# Designing a nanobody against a DUF2622 domain-containing protein

The target is a DUF2622 domain-containing protein, possibly just one domain of it.

Target sequence: MASYTIRVELKDQTDRMRTELLFTMLDNGFSRSVVCERGFTYALPSNEFIYVGTEKIALLMNRIVMLISKFSDNPSVLVTRSDERCWSGLRVVHLE

Starting nanobody: QVQLVESGGGLVQAGDSLRLSCAASGRTSDTKIAGWFRQALGKEREFVAVIRLIGGYTYYTDSVKGRFTISRDNAKNTVYLQMNSLKPEDTAVYYCARTKSKRTSGFTYEEQYGYWGQGTQVTVSS

Modelled complex:
């Protein structure tokens, strides 16, 4: 069980692509938020996501690329295994 | 498994408004994304609008942005398309759709939708 931070950059990103990315990642079990130790939920920066699971990092990266390639050519995807996260200036959100 | 029924189409004049409804029945707990598509006579079916039923995120094709609003009432399993400032170019059969498969992408493309309504005709005269 590992936690990953995913950063995506789409070539010539349009509002359609941004929406497709958001819908795709949420539908595939990725998170758009972090929770602090006090229980507040914060929105991640644009095009950043978190995955918690057992998938190997290279397979996870390949799967994300495959999903995004449906609506964006040659996406830039960076997957980082995260031991600790710290943040400032993120917006507090309410989950549905 | 999931059945979709559109209603609210009709003949109106340019500048008028219409509200389409898409009532869903059956096992809808797995259908998290709903969309509207339209097909004008002699043309391919095209994307109009999409909504994620949880969270309410929306997206619209450029030609309807600012005039059309997609919304939902999850208690009634119903998705709506409010169409304002209608133009003759909006004349089409309007279809609602919902995704069938999980773990996929491309939600502005019709091939990603597994459940479809029968369509409702919208005709806008000048």
């Amino acid at each position: 069980m590992a936690s990953y931070t995913i950063r995506v950059e789409l070539k010539d990103q349009t509002d359609r692509m941004r929406t497709e990315l958001l819908f795709t990642m949420l539908d595939n079990g990725f998170s758009r938020s972090v929770v602090c130790e006090r229980g507040f939920t914060y929105a991640l920066p644009s095009n950043e996501f978190i995955y918690v699971g057992t998938e190997k990092i290279a397979l996870l990266m390949n799967r994300i690329v495959m999903l995004i390639s449906k609506f964006s050519d040659n996406p830039s995807v960076l997957v980082t295994r995260s031991d600790e996260r710290c943040w400032s200036g993120l917006r507090v959100v309410h989950l549905e | 498994q999931v059945q979709l029924v559109e209603s609210g189409g009709g003949l109106v004049q340019a500048g008028d408004s219409l509200r389409l409804s898409c009532a869903a029945s059956g096992r809808t707990s797995d259908t998290k994304i709903a969309g509207w598509f339209r097909q004008a006579l002699g043309k391919e079916r095209e994307f109009v609008a999409v909504i994620r039923l949880i969270g309410g995120y929306t997206y619209y094709t450029d030609s309807v942005k600012g005039r059309f609003t997609i919304s939902r009432d999850n208690a009634k399993n119903t998705v709506y398309l409010q169409m304002n400032s209608l133009k003759p170019e909006d004349t089409a059969v309007y279809y609602c759709a919902r995704t069938k498969s999980k773990r996929t992408s491309g939600f502005t493309y019709e091939e990603q939708y597994g459940y479809w309504g029968q369509g409702t005709q919208v005709t806008v005269s000048s």

The site centres on the target's helical stretch from Asp15 to Asp27, which mixes charged and hydrophobic side chains, and extends to Phe71 and Glu96. Residues are numbered sequentially along each chain, not by an antibody scheme. All structures and binding outcomes here are predictions; none of these nanobodies has been made or tested.

Each candidate alters the current lead, initially the starting nanobody. Substitutions are always in the binder.

## 1. Ile51→Phe/Gly55→Phe

Q: In CDR2, Ile51 grazes target Phe23, and Gly55 makes a backbone hydrogen bond to target Glu96. How does Ile51→Phe/Gly55→Phe fare?

A: It is inferior by the score and is discarded. No reliable pose emerges. Two added rings may crowd the loop, but neither can be blamed individually.

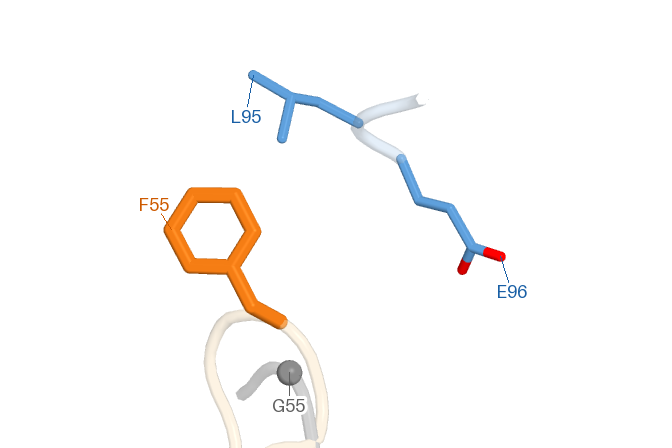
Gly55→Phe near target Leu95 and Glu96, with the old residue gray, the new one orange and the target blue. The close-ups each come from a single predicted structure, whose polar contacts are dashed; the text follows the consensus of the predictions, so the two can differ.

## 2. Tyr59→Glu

Q: Binder Tyr59, in CDR2, rests against target Asp15, Arg16 and Thr19. What does Tyr59→Glu do?

A: By the score, this candidate is far inferior, and its placement is uncertain. Glutamate probably sacrifices the ring's broad packing while bringing negative charge near Asp15.

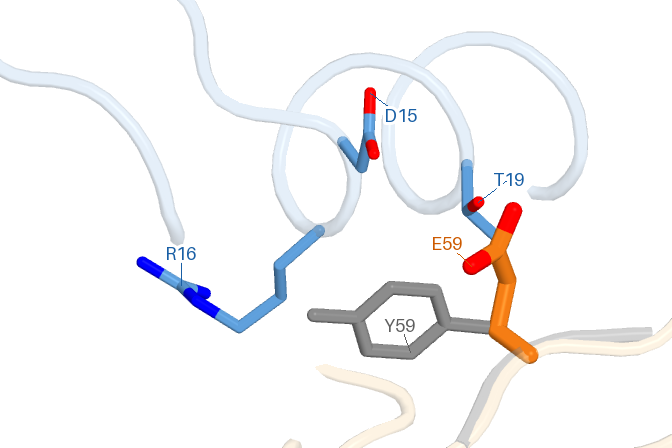
Tyr59→Glu, overlaid on the earlier pose, with target Asp15, Arg16 and Thr19.

## 3. Tyr57→Ile

Q: CDR2's Tyr57 covers target Leu22, Phe23 and Leu26. What follows from Tyr57→Ile?

A: The score is about the same, so the current lead stays. Isoleucine reaches Leu22 and Phe23 but not Leu26, suggesting that this hydrophobic patch accepts a nonaromatic partner.

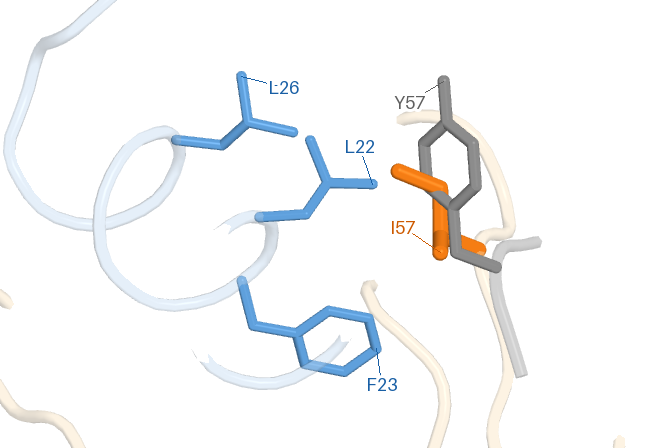
Tyr57→Ile beside target Leu22, Phe23 and Leu26.

## 4. Ser105→Lys/Phe107→Leu

Q: In CDR3, Ser105 touches target Thr24, Leu67 and Phe71. Binder Phe107 meets target Phe23, Thr24 and Asp27, with a backbone hydrogen bond to Glu20. How does Ser105→Lys/Phe107→Leu compare?

A: It roughly ties and is not adopted. Lys105 has no lasting contact, while Leu107 keeps the backbone bond and lies against target Thr19, Glu20 and Phe23. A new salt bridge from binder Arg52 to target Asp27 may help offset lost CDR3 hydrogen bonds.

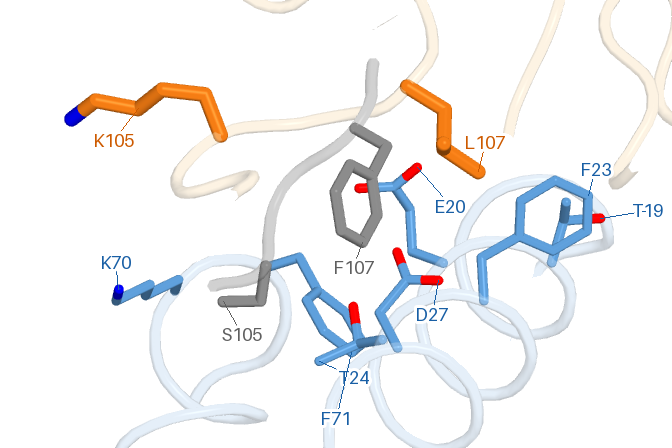
Ser105→Lys/Phe107→Leu with target Glu20, Phe23, Thr24 and Phe71.

## 5. Arg52→Gln/Tyr109→Lys

Q: CDR2's Arg52 lies against target Phe23 and Leu26, and CDR3's Tyr109 hydrogen-bonds to target Arg16. Where does Arg52→Gln/Tyr109→Lys stand?

A: It is about level with the current lead, which remains. Gln52 retains Phe23, and Lys109 only brushes Arg16. The pose shifts, and new contacts from binder Phe107 and Thr108 may compensate for losses elsewhere.

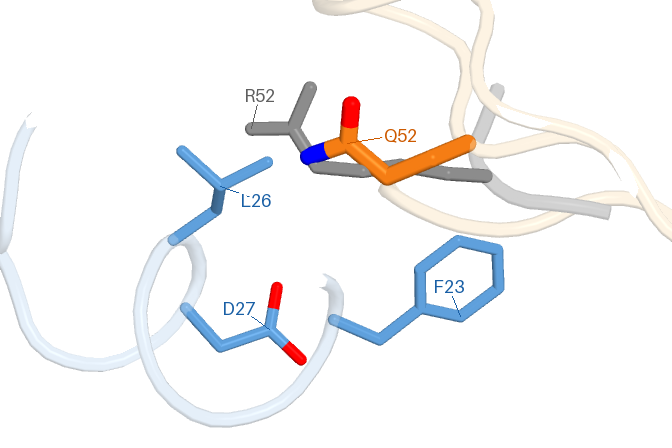
Arg52→Gln near target Phe23, Leu26 and Asp27.

## 6. Tyr59→Ser/Phe107→Leu

Q: Tyr59→Ser/Phe107→Leu replaces one ring on target Asp15, Arg16 and Thr19 and another on Phe23, Thr24 and Asp27. What happens?

A: The score marks it as inferior, and it has no dependable pose. Since Leu107 is tolerated in candidate 4, shrinking Tyr59 is the likelier cause.

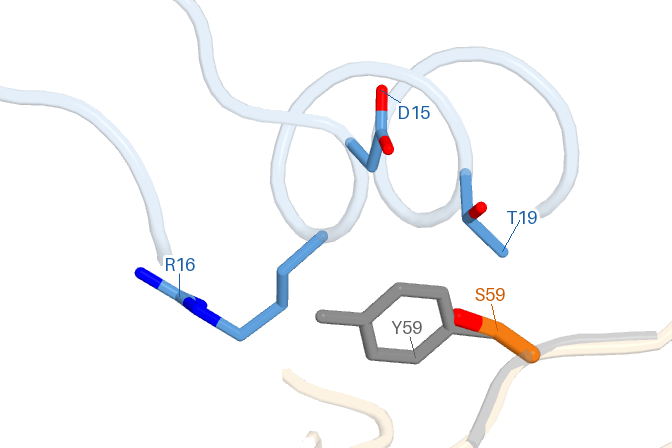
Tyr59→Ser, overlaid on the earlier pose, with target Asp15, Arg16 and Thr19.

## 7. Arg52→Met/Gly55→Asn

Q: Binder Arg52 touches target Phe23 and Leu26, while binder Gly55 bonds to target Glu96. What comes of Arg52→Met/Gly55→Asn?

A: The score hardly moves, and the current lead holds. Met52 contacts target Phe23, Leu26 and Asp27, plausibly standing in for arginine's long hydrocarbon stem. Asn55 skims Leu26, and target Glu96 loses both the backbone bond and its salt bridge with binder Arg72.

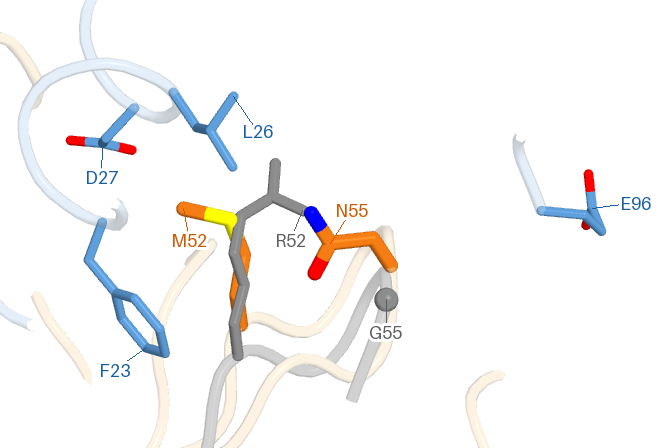
Arg52→Met/Gly55→Asn with target Phe23, Leu26, Asp27 and Glu96.

## 8. Arg52→Ser

Q: How does Arg52→Ser alone fare at this contact with target Phe23 and Leu26?

A: It proves inferior by the score, with no trustworthy placement. Serine is probably too short for a patch that arginine, methionine and glutamine can reach.

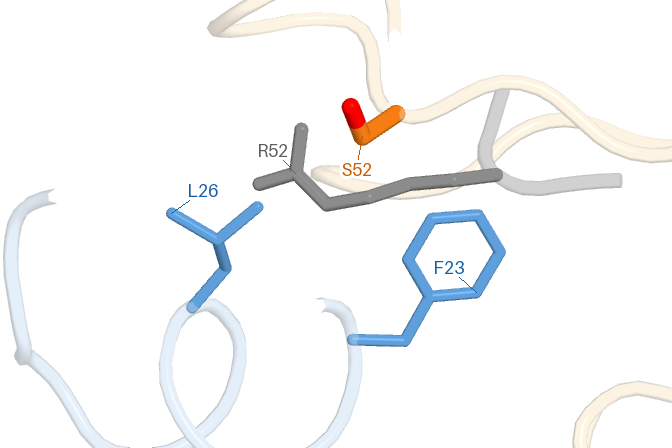
Arg52→Ser beside target Phe23 and Leu26.

## 9. Tyr59→Leu/Arg103→Glu

Q: Binder Tyr59 covers target Asp15, Arg16 and Thr19. CDR3's Arg103 touches target Asn28 and makes a backbone hydrogen bond to Asp27. What does Tyr59→Leu/Arg103→Glu yield?

A: The result is far inferior by the score, and the pose is unresolved. Losing the ring, placing an acid near Asp27, or both could be responsible.

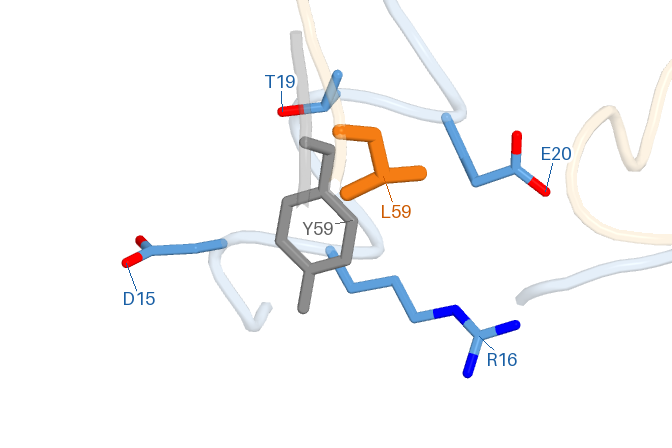
Tyr59→Leu with target Asp15, Arg16, Thr19 and Glu20.

## 10. Gly55→Ile/Tyr59→Leu

Q: Gly55→Ile/Tyr59→Leu changes the glycine bonded to target Glu96 and the tyrosine on target Asp15, Arg16 and Thr19. How does it compare?

A: It too is far inferior by the score and lacks a reliable pose. Isoleucine may strain the loop, although replacing Tyr59 is the thread shared with candidates 2, 6 and 9.

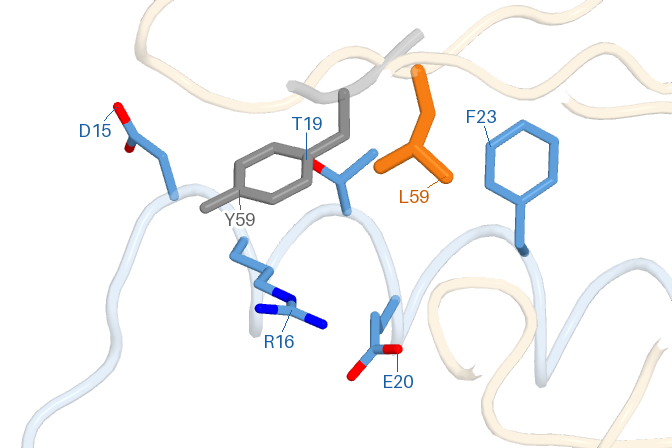
Tyr59→Leu among target Asp15, Arg16, Thr19, Glu20 and Phe23.

## 11. Tyr109→Glu

Q: Binder Tyr109 hydrogen-bonds to target Arg16. What is the effect of Tyr109→Glu?

A: Superior by the score, this candidate becomes the current lead. Glu109 forms a salt bridge with Arg16. The pose shifts, pairing binder Arg52 with target Asp27 and binder Arg103 with target Glu20, while binder Thr104 and Ser105 lose contacts. Better charge matching probably explains the gain.

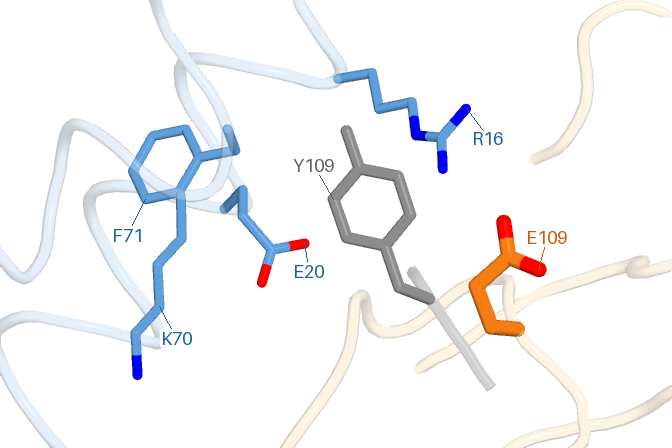
Tyr109→Glu with target Arg16, Glu20, Lys70 and Phe71.

## 12. Ile33→Leu/Leu53→Ile

Q: CDR1's Ile33 touches target Phe23, while CDR2's Leu53 has no persistent target contact. Where does Ile33→Leu/Leu53→Ile land?

A: It is superior by the score, and both substitutions carry forward. Leu33 still meets Phe23, and Ile53 remains without a stable partner. Binder Gly106 gains a backbone hydrogen bond to target Glu20, but binder Glu109 loses its salt bridge. These mixed changes do not clearly explain the improvement.

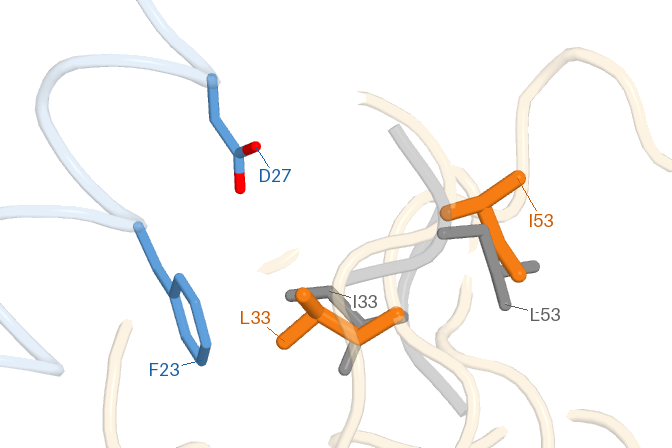
Ile33→Leu/Leu53→Ile with target Phe23 and Asp27.

## 13. Ile54→Gln/Gly106→Trp

Q: CDR2's Ile54 makes no consistent contact, and CDR3's Gly106 has its backbone bond to target Glu20. What does Ile54→Gln/Gly106→Trp bring?

A: The score rates it superior, making it the current lead. Trp106 spreads across target Arg16, Met17, Glu20 and Phe71, whereas Gln54 finds no regular partner. The large indole probably covers surface that glycine leaves open, though this pair cannot separate the two effects.

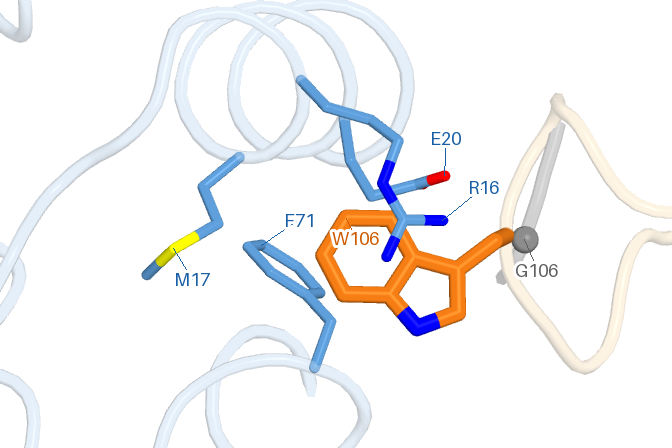
Gly106→Trp beside target Arg16, Met17, Glu20 and Phe71.

## 14. Arg52→Asn/Thr108→Leu

Q: Binder Arg52 now touches target Phe23 and Leu26 and pairs with Asp27. CDR3's Thr108 rests against target Arg16 and hydrogen-bonds to it. How does Arg52→Asn/Thr108→Leu fare?

A: This pair is inferior by the score and is dropped. Asn52 keeps only Phe23, and Leu108 touches Arg16 without the hydrogen bond. Shorter reach at 52 and lost polar contacts, including binder Arg72's bridge to target Glu96, may all contribute.

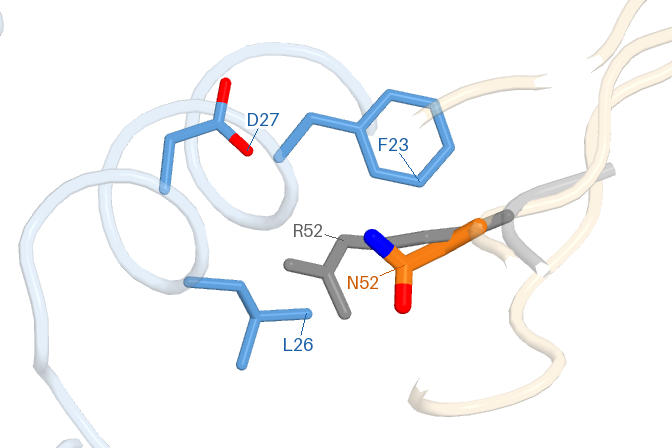
Arg52→Asn near target Phe23, Leu26 and Asp27.

## 15. Phe107→Val/Thr108→Leu

Q: Binder Phe107 now spans target Arg16, Thr19, Glu20 and Phe23, and its neighbour Thr108 bonds to Arg16. What follows from Phe107→Val/Thr108→Leu?

A: By the score, it is far inferior. Val107 retains Glu20 and Phe23 but loses Arg16 and Thr19, while Leu108 merely rests against Arg16. Valine probably covers too little of the helix, though Leu108 may share the blame.

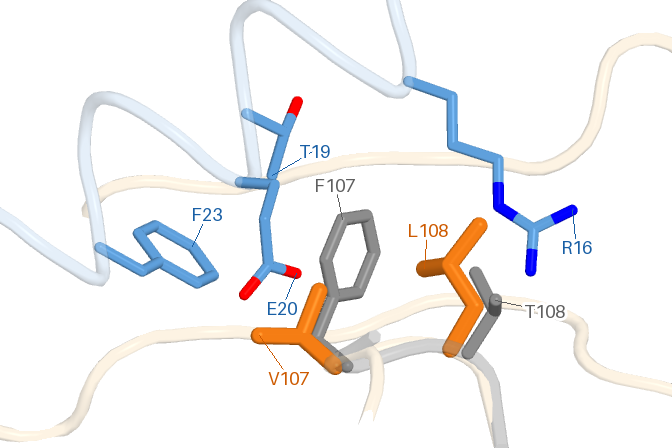
Phe107→Val/Thr108→Leu with target Arg16, Thr19, Glu20 and Phe23.

## 16. Trp106→Lys

Q: Binder Trp106 lies across target Arg16, Met17, Glu20 and Phe71. What happens with Trp106→Lys?

A: The candidate comes out far inferior by the score. Lys106 makes only a backbone hydrogen bond to Glu20, and binder Arg103 loses its salt bridge there. A flexible cation near Arg16 seems a poor replacement for a broad ring.

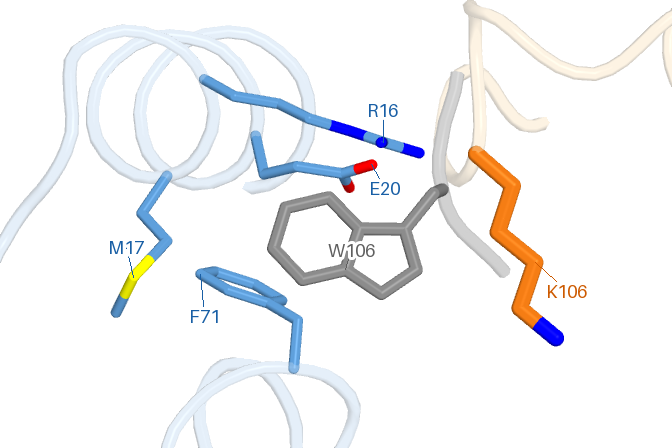
Trp106→Lys with target Arg16, Met17, Glu20 and Phe71.

## 17. Trp106→Leu

Q: How does Trp106→Leu compare on the same patch of target Arg16, Met17, Glu20 and Phe71?

A: Leucine is inferior by the score, leaving the current lead in place. It touches only Glu20, and binder Thr108 loses its hydrogen bond to Arg16. Hydrophobicity alone appears insufficient without tryptophan's breadth.

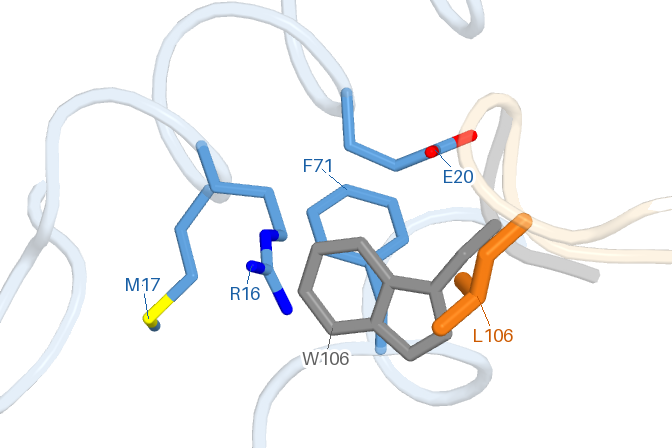
Trp106→Leu beside target Arg16, Met17, Glu20 and Phe71.

## What this target wants

The best design is candidate 13, carrying Ile33→Leu/Leu53→Ile/Ile54→Gln/Gly106→Trp/Tyr109→Glu. It is far superior to the start by the score, and its interface is predicted with confidence.

Final sequence: QVQLVESGGGLVQAGDSLRLSCAASGRTSDTKLAGWFRQALGKEREFVAVIRIQGGYTYYTDSVKGRFTISRDNAKNTVYLQMNSLKPEDTAVYYCARTKSKRTSWFTEEEQYGYWGQGTQVTVSS

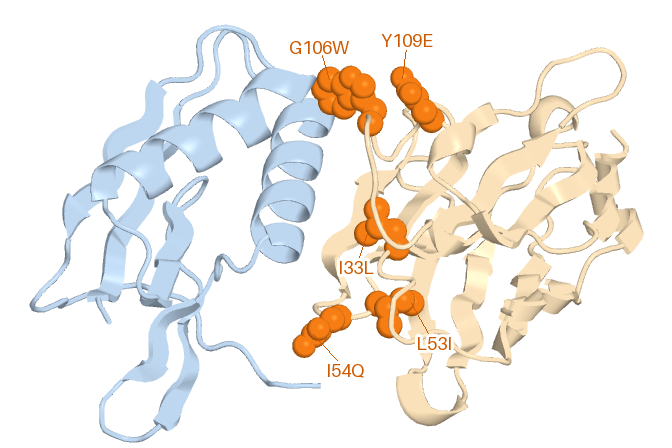
The final complex, with the target pale blue, the binder pale orange and side chains that differ from the start as orange spheres.

The predictions favor broad aromatic side chains along the target helix: binder Tyr59 over target Asp15, Arg16 and Thr19, binder Trp106 reaching target Met17 and Phe71, and binder Phe107 stretching from target Arg16 to Phe23. Binder Leu33, Val50 and Tyr57 cover the target's hydrophobic Leu22, Phe23 and Leu26. In the starting design, isoleucine at 57 is tolerated, as is leucine at 107 when paired with Lys105.

They also favor complementary polar groups around that packing. Binder Arg52 and Arg103 pair with target Asp27, and Arg103 also with Glu20. Framework Lys65 and Arg72 meet target Asp15 and Glu96 respectively, and binder Thr108 hydrogen-bonds to target Arg16. Glutamate is favored at binder position 109, although its salt bridge does not persist in the final model.

The predictions argue against replacing Tyr59 or Trp106, against short side chains at 52 and, less certainly because they appear only in paired substitutions, against valine at 107, leucine at 108 and bulky hydrophobic residues at 55.